# Minibinder swaps against an ABM domain-containing protein

The target is an ABM domain-containing protein from Actinomycetota, and the sequence used here may be a single domain of it.

Target sequence: MPFARVVSFEGVSKDRMDEMNREMESGEPPEGFPPSELVALHDAEAEKSLVIIIFETEDDYKRGDEILDAMPAGDTPGRRTSVAKYNVAARMKS

The site combines largely hydrophobic strand and helix surfaces with proline-rich loops and scattered charges. An 87-residue minibinder meets it mainly through its own helix 3, flanked by helices 2 and 4.

Starting design: SEEEIREVRDRLAARVASRVGLSPRDARKVMRVIELVAREVVEGIERGEPEEVKDLLYIVKLGYLFIYPRFYPAVSVLYEAAMEELS

Computed backbone of the complex, before any changes:
């Protein structure tokens, strides 16, 4: 069963998001990479972001969450306002 | 084993330290990540599932870019070193 790790932030300027996107443009996923995904959402006017990582199993979620939670909240882009776990109730690909 | 985890951790830490300049405070924060990654590498190999670990570490690396961008350079180096350990 897939689980989503959803992290929200405030105070994320457009410039800061542009910097992060520039760094993302390199690298290829491992061969045979499963359908895990990351979606980063940004509202530049409100300066808010939302980072969603979908893990295909609860075990993958637990392992990924442990590594992602290894850093203190004070080292985030802007201010982290929540970290939440969701079941993925529906997921549509076209 | 714990000995293998320490050995991998030390190799990963050396690679990160050689490539990325970090303050002592930041280095301590990254060491926590390195320890966890070393554990995943060794345990994944012991389970016969190194490809599972590769996939996990890739998505976690991308997560670090958007969640802790200041540490992305260090985590990117860590990822590359871990991929070598898993190959």
């Amino acid at each position: 069963m897939p689980f989503a790790r959803v992290v929200s932030f405030e105070g994320v300027s457009k410039d800061r998001m542009d910097e992060m996107n520039r760094e993302m443009e390199s690298g290829e996923p491992p061969e045979g990479f499963p359908p895990s995904e990351l979606v980063a959402l940004h509202d530049a006017e409100a300066e808010k972001s939302l980072v969603i990582i979908i893990f295909e199993t609860e075990d993958d979620y637990k392992r990924g969450d442990e590594i992602l939670d290894a850093m203190p909240a004070g080292d985030t882009p802007g201010r982290r306002t929540s970290v939440a776990k969701y079941n993925v109730a529906a997921r549509m690909k076209s | 084993s714990e000995e293998e985890i320490r050995e991998v951790r030390d190799r990963l830490a050396a690679r990160v330290a050689s490539r990325v300049g970090l303050s002592p405070r930041d280095a301590r924060k990254v060491m926590r990540v390195i320890e966890l990654v070393a554990r995943e590498v060794v345990e994944g190999i012991e389970r016969g599932e190194p490809e599972e670990v590769k996939d996990l570490l890739y998505i976690v690396k991308l997560g670090y870019l958007f969640i802790y961008p200041r540490f992305y350079p260090a985590v990117s180096v860590l990822y590359e070193a871990a991929m070598e350990e898993l190959s």

All structures and binding effects described here are computed, and none is measured. Each mutant is built on the working design, the best so far, and compared with it. Swaps are always in the binder, and when several come together, their individual roles can only be inferred.

## K29Y/F66Y

Given K29Y/F66Y, the model expects improved binding. On helix 3, Tyr66 keeps the phenylalanine's place among the target's Met17, Met20, Met24, Leu38, Ala40 and Val51, and adds a hydrogen bond to target Asn21. On helix 2, Tyr29 still lies against target Met71 and Pro72 but gives up the lysine's salt bridge with Asp75. A hydroxyl plausibly suits a greasy pocket with a polar rim. This mutant becomes the working design.

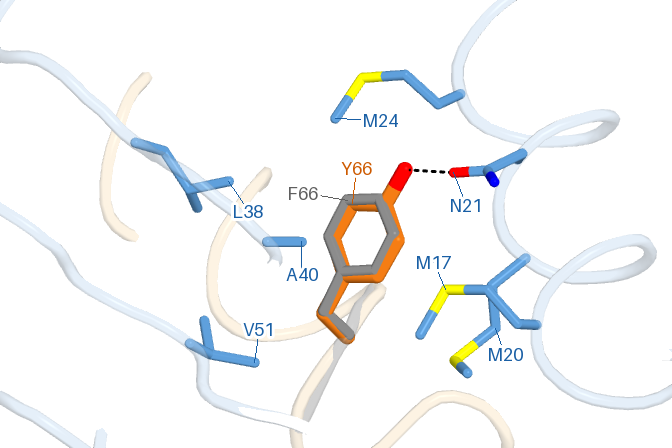
F66Y among the target's Met17, Met20, Asn21 and Met24, with the old side chain gray, the new one orange and target residues blue. Throughout, dashed lines are the polar contacts of just the one model drawn; only those that persist from model to model count as bonds in the text.

## I59F/Y66M

When I59F/Y66M is introduced, predicted binding is greatly weakened. Phe59, on helix 3, reaches the target's Phe33 but leaves Ser36, Ile53 and Phe55. Met66 loses target Leu38 and Ala40, along with the hydrogen bond to Asn21. Both swaps stay hydrophobic, which suggests that shape matters as well as greasiness. Neither is kept.

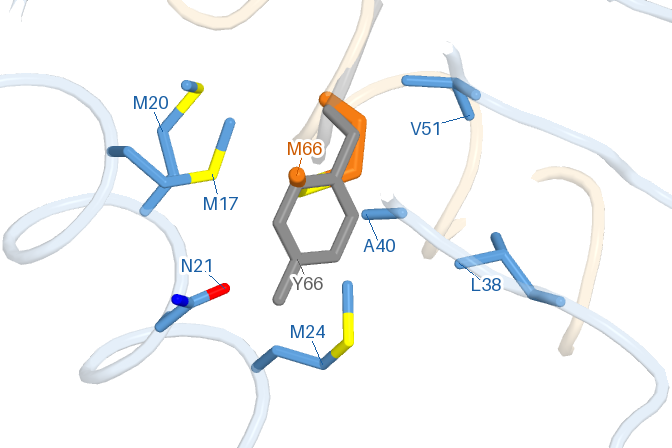
Y66M beside the target's Asn21, Leu38 and Ala40.

## Y64F/I67L/Y68H

Against the working design, Y64F/I67L/Y68H is predicted to win on binding. Leu67, at the end of helix 3, adds the target's Val7 and Leu68 to the isoleucine's contacts with Phe9 and Val51, perhaps because its branching fits better. Phe64 still covers target Ile67, Leu68 and Met71, without the tyrosine's backbone hydrogen bond. In the binder's loop, His68 trades hydrogen bonds with target Arg80 and the Leu68 backbone for one with the Asp75 backbone. All three swaps carry forward.

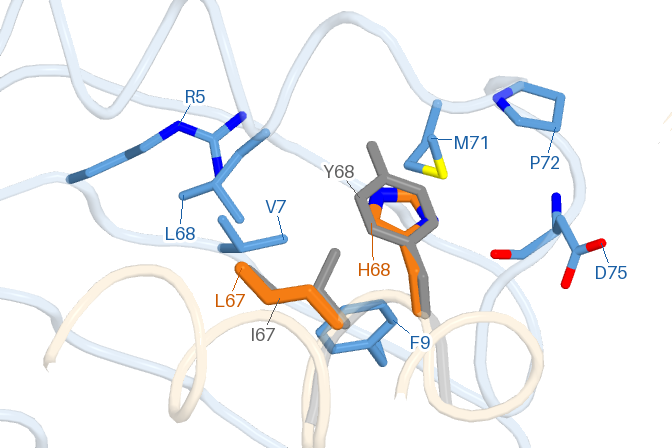
I67L and Y68H with the target's Val7, Phe9, Met71 and Asp75.

## L56P/V60G/Y72M

Should the binder carry L56P/V60G/Y72M, its predicted affinity falls sharply, and the model cannot place it reliably on the target. Before the swaps, Leu56 meets the target's Phe55, Asp60 and Arg63, Val60 meets Ile67 and Leu68, and Tyr72 only grazes Glu23. Proline and glycine both tend to destabilize helices, so damage to helix 3 is a reasonable guess. The working design stands.

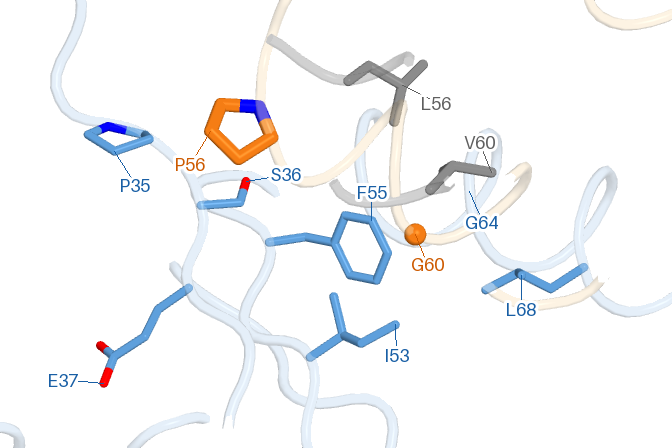
L56P and V60G, laid onto the earlier design's pose, near the target's Phe55, Gly64 and Leu68.

## L57M/F64V/Y66N

If L57M/F64V/Y66N goes ahead, the working design is expected to remain the better binder. Val64 retains only the target's Met71, and Asn66 only Leu38 and Val51. Position 57 is marginal to the interface with either side chain. Replacing both rings with short side chains probably leaves hydrophobic surface uncovered, and the mutant is dropped.

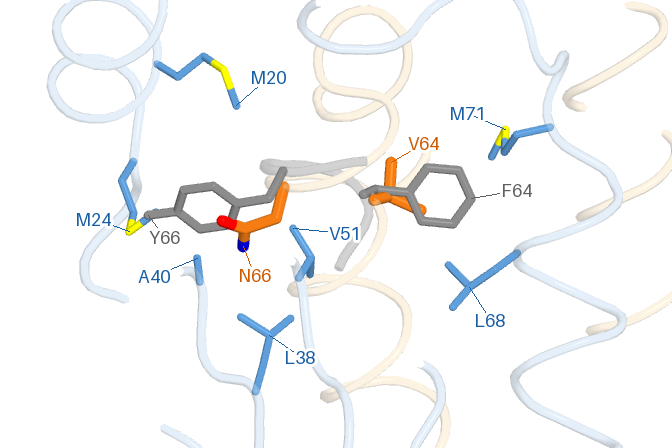
Y66N and F64V with the target's Met20, Met24, Leu38, Val51 and Met71.

## E52Q/V60L/H68F

Given E52Q/V60L/H68F, the model expects essentially unaltered binding. Gln52, on helix 3, sheds both a salt bridge with the target's Arg63 and a likely repulsion from Asp60. Leu60 adds target Phe55 and Gly64. Phe68 exchanges the backbone hydrogen bond to target Asp75 for contact with Leu68 and Thr76. Gains and losses may simply cancel, and the working design stays.

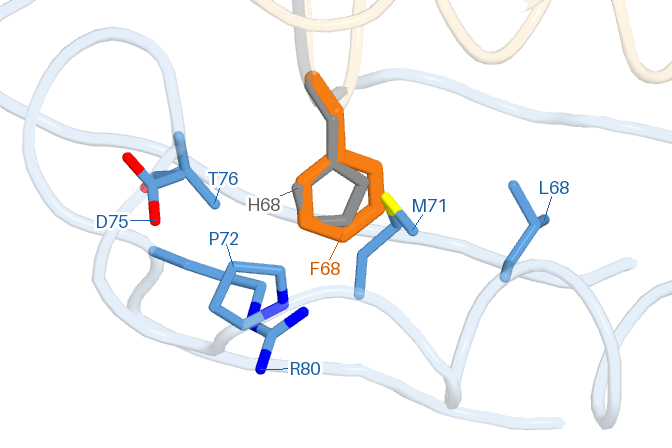
H68F near the target's Leu68, Met71, Asp75 and Thr76.

## D55E/Y66N/L67F

With D55E/Y66N/L67F introduced, predicted binding is weakened. Asn66 again loses the target's Met17, Met20, Ala40 and Asn21. Phe67 extends to target Arg5 and Ile53, while Glu55 shifts along the target's loop from Phe33 to Pro34 and Pro35. The broader contact at binder position 67 apparently cannot make up for an underfilled pocket next door. The swaps are discarded.

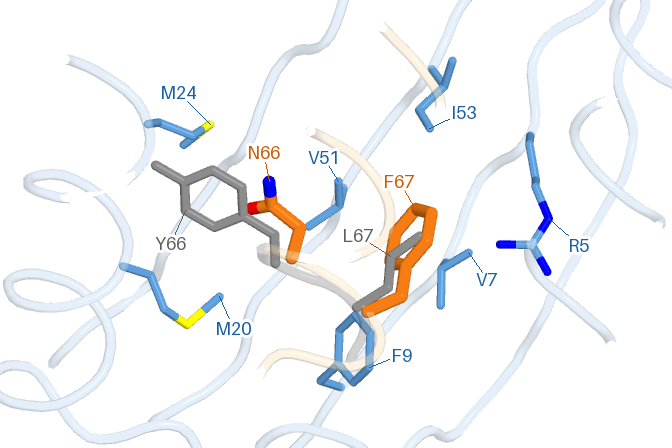
L67F and Y66N with the target's Arg5, Phe9, Met20 and Ile53.

## D55R/L56F/V60I

Against the working design, D55R/L56F/V60I is predicted to bind better. The aspartate touches only the target's Phe33, whereas Arg55 also runs along Pro30 and Gly32 and hydrogen bonds to the Glu31 backbone. Phe56 adds target Gly64 and Ile67 to the leucine's contacts. Ile60 gains target Phe55 and Gly64, keeps Leu68 and leaves Ile67. Glycine has no side chain, so larger binder residues plausibly fill space over the target's helix there. This mutant is the new working design.

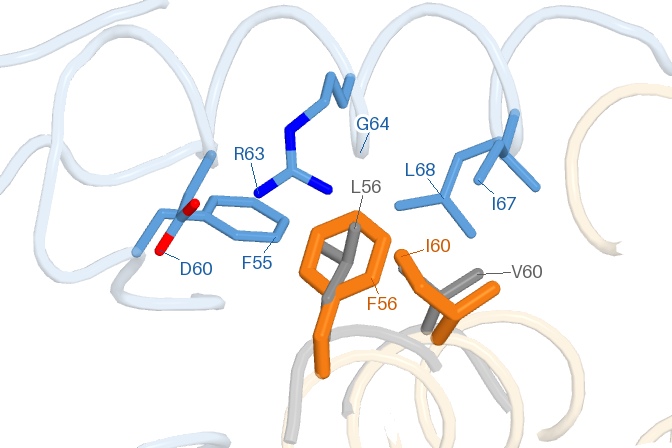
L56F and V60I against the target's Phe55, Gly64, Ile67 and Leu68.

## V33K/R55K

Should the binder carry V33K/R55K, its affinity is predicted to fall. Lys55 keeps the positive charge but touches only the target's Pro34, losing the arginine's hold on Pro30 through Phe33. On helix 2, Lys33 replaces a glancing valine and hydrogen bonds to the backbone of target Glu66, Ile67 and Asp69, while the binder's Arg32 loses its salt bridge with Glu66. Charge alone seems not to reproduce what arginine does, and neither swap is kept.

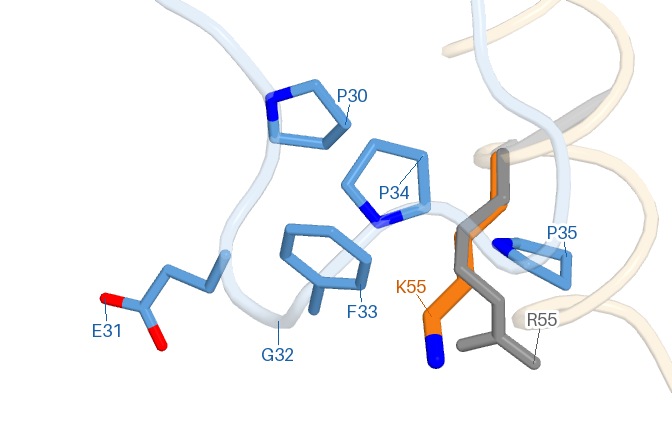
R55K along the target's loop from Pro30 to Pro35.

## E40D/F64D

If E40D/F64D goes ahead, the working design is expected to be by far the better binder. Asp40, on helix 2, preserves the salt bridge with the target's Arg63, though with less packing. Asp64 only brushes target Ile67, Leu68 and Met71, which the phenylalanine covers. A carboxylate facing this nonpolar patch is the likelier culprit. The mutant is set aside.

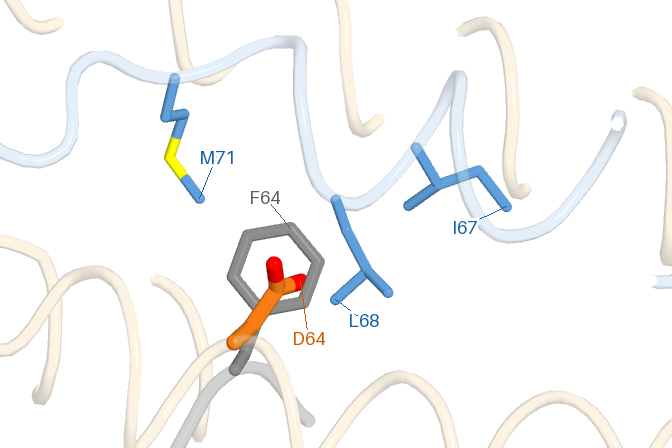
F64D facing the target's Ile67, Leu68 and Met71.

## F64Q/F71L

Given F64Q/F71L, the model expects diminished binding. Gln64 keeps the target's Leu68 but loses Ile67 and Met71. On helix 4, Leu71 holds target Met71 and Pro72 and lets go of Asp75. Even without a charge, a polar side chain appears to be a poor substitute for the ring at binder position 64. Both phenylalanines stay.

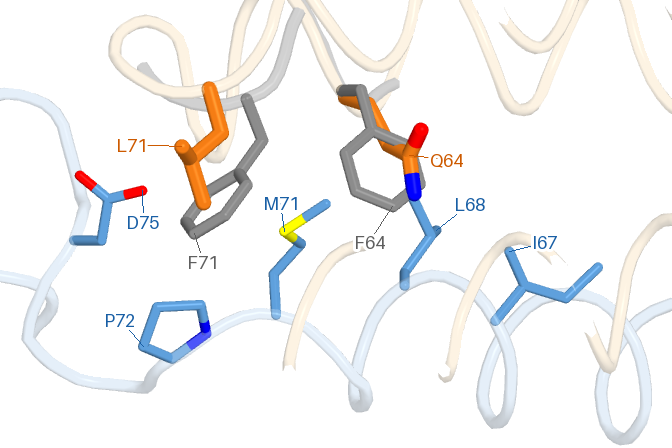
F71L and F64Q around the target's Leu68, Met71 and Pro72.

## R55L/Y66W/P69Q

When R55L/Y66W/P69Q is introduced, predicted binding is much weaker. Leu55 retains only the target's Phe33. Trp66 touches the same residues as the tyrosine but makes no hydrogen bond to target Asn21. At the start of helix 4, Gln69 trades the proline's contacts with target Met20 and Pro77 for a hydrogen bond to Arg16. The lost polar anchors and the missing proline could each contribute. Nothing carries forward.

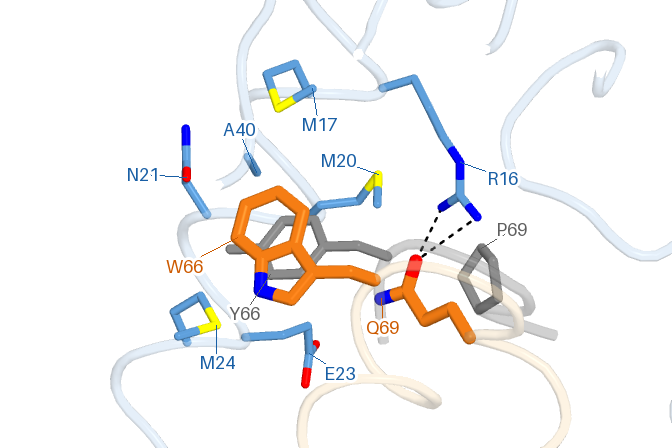
Y66W and P69Q near the target's Arg16, Met20 and Asn21.

## I59Y/H68I

Against the working design, I59Y/H68I is expected to lose on binding by a wide margin. Tyr59 gains a hydrogen bond to the backbone of the target's Pro34 but, like Phe59 earlier, leaves Ile53. Ile68 touches target Met71 and Asp75 but cannot make the histidine's hydrogen bonds, which now reach the backbone of both Leu68 and Asp75. A ring may be the wrong shape for binder position 59. The working design is unchanged.

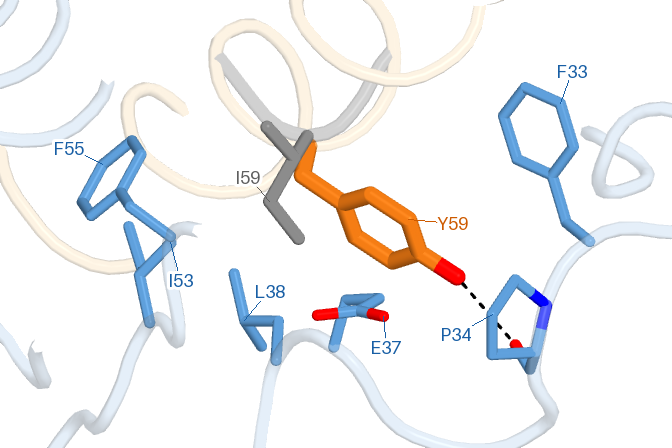
I59Y among the target's Phe33, Pro34, Leu38 and Ile53.

## E40D/H68A/R70H

Should the binder carry E40D/H68A/R70H, its modelled affinity falls. Ala68 keeps the target's Met71 but loses the backbone hydrogen bonds. His70, on helix 4, touches target Asp75 without the arginine's salt bridge, although the binder's Arg25 picks one up. Asp40 still pairs with target Arg63. Weaker polar anchoring around the binder's loop may explain the loss, and the swaps are dropped.

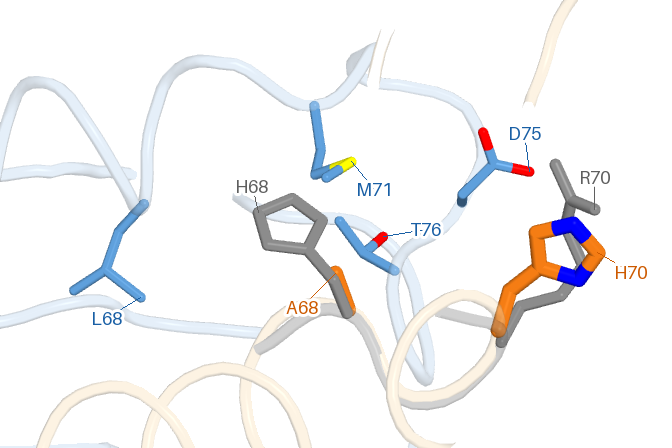
H68A and R70H beside the target's Leu68, Met71 and Asp75.

## R32H/F56Y/F71R

If R32H/F56Y/F71R goes ahead, the working design is predicted to keep its lead. His32 gives up the salt bridge with the target's Glu66 and touches Ala70 instead. Tyr56 hydrogen bonds to the backbone of target Asp60 and Gly64 but loses packing against Gly64 and Ile67. Arg71 forms a salt bridge with target Asp75 and leaves Pro72. The new polar contacts seem not to repay what is lost, so the mutant is not kept.

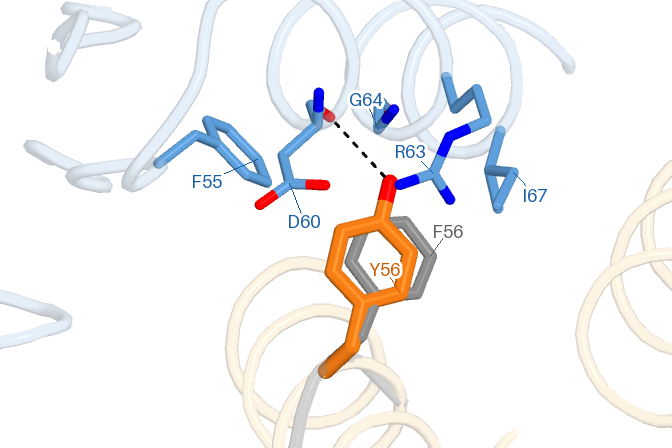
F56Y with the target's Asp60, Arg63, Gly64 and Ile67.

## E40D/I59A/I60S

Given E40D/I59A/I60S, the model expects greatly diminished binding. Asp40 preserves the glutamate's contacts with the target's Arg63. Ala59, however, loses target Phe33, Glu37 and Leu38 and only skims Ile53, while Ser60 loses Phe55, Gly64 and Leu68. Shrinking both isoleucines probably hollows out the middle of the interface. The working design stands.

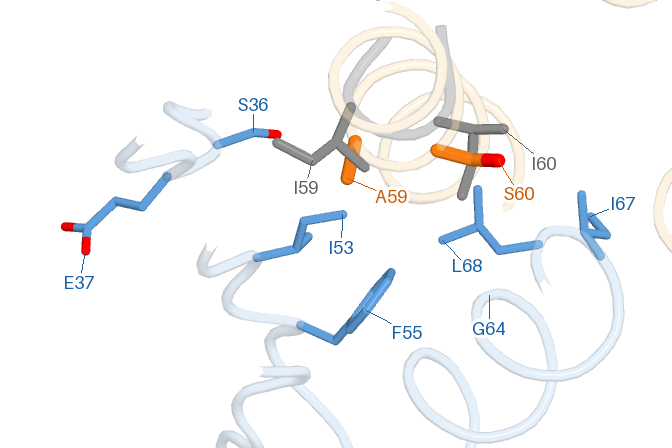
I59A and I60S facing the target's Ile53, Phe55, Gly64 and Leu68.

## L65A/Y66F/L67E

With L65A/Y66F/L67E introduced, computed binding is weakened. Ala65 keeps the target's Met24 but loses Met20 and Glu23, and Phe66 lacks the hydrogen bond to Asn21. Glu67 forms salt bridges with target Arg5 and Arg80 while leaving Val51 and Leu68. Those pairings may not cover the cost of putting a charge beside target Val7 and Phe9. The swaps are discarded.

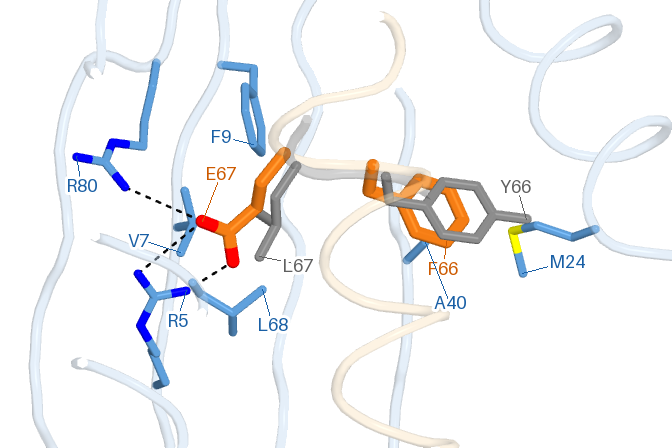
Y66F and L67E with the target's Arg5, Phe9, Met24 and Arg80.

## F56L/Y66F/F71L

Against the working design, F56L/Y66F/F71L is predicted to bind far worse. Leu56 loses the target's Asp60, Gly64 and Ile67, and the binder's nearby Ile60 slips off target Phe55 and Leu68. Phe66 fills its pocket without bonding to target Asn21, and Leu71 retains only Met71. Individually conservative swaps appear to add up across the interface, and none is kept.

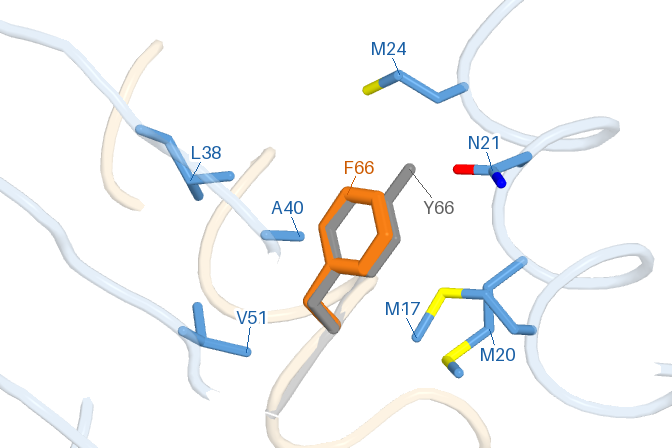
Y66F among the target's Met17, Met20, Asn21 and Met24.

## R25L/Y58P/R70Y

Should the binder carry R25L/Y58P/R70Y, its predicted affinity drops steeply. Pro58 keeps only the target's Pro30, whereas the tyrosine also covers Glu28, Pro29 and Phe33. Tyr70 loses the salt bridge with target Asp75, and position 25 has little contact either way. Proline may also distort helix 3, since the binder's Phe56, Leu65 and Tyr66 all shed contacts. The mutant is dropped.

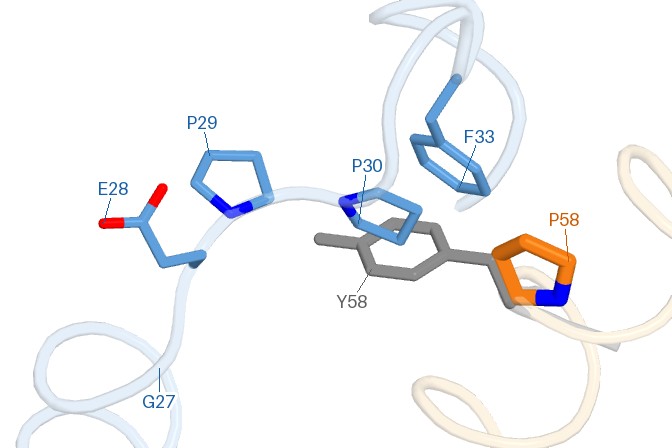
Y58P beside the target's Glu28, Pro29, Pro30 and Phe33.

## The resulting design

The best design overall carries K29Y/D55R/L56F/V60I/Y64F/F66Y/I67L/Y68H. It is predicted to bind far better than the start, and the model is confident of its interface.

Final design: SEEEIREVRDRLAARVASRVGLSPRDARYVMRVIELVAREVVEGIERGEPEEVKRFLYIIKLGFLYLHPRFYPAVSVLYEAAMEELS

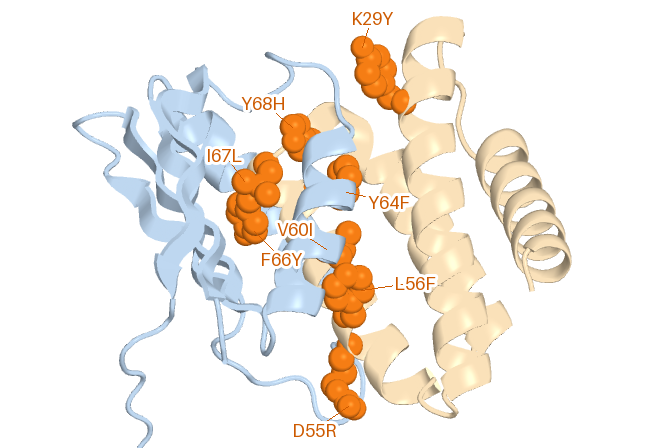
The whole final complex, with the target pale blue, the binder pale orange and side chains that differ from the start as orange spheres.

## What the target wants

The predictions favor an intact helix 3 with a well-filled hydrophobic face, though no swap is tested alone. On the binder, that means phenylalanines at 56 and 64 and an aliphatic residue at 60 against the target's helix around Gly64 to Met71. Isoleucine at 59 and leucine at 67 reach the target's strands. Tyrosine at 66, flanked by Leu65, fills the methionine-lined pocket and bonds to target Asn21.

At the edges, the predictions favor the binder's Arg55 and Tyr58 along the target's proline-rich loop, His68 for backbone hydrogen bonds, and Pro69 and Phe71 for packing. The binder's Arg32, Glu40 and Arg70 pair with target Glu66, Arg63 and Asp75, respectively.

The predictions argue against proline or glycine within helix 3, rings or alanine at 59, small or polar residues at 64, and replacing Tyr66. New hydrogen bonds and salt bridges generally fail to improve modelled binding when they come at the expense of hydrophobic packing.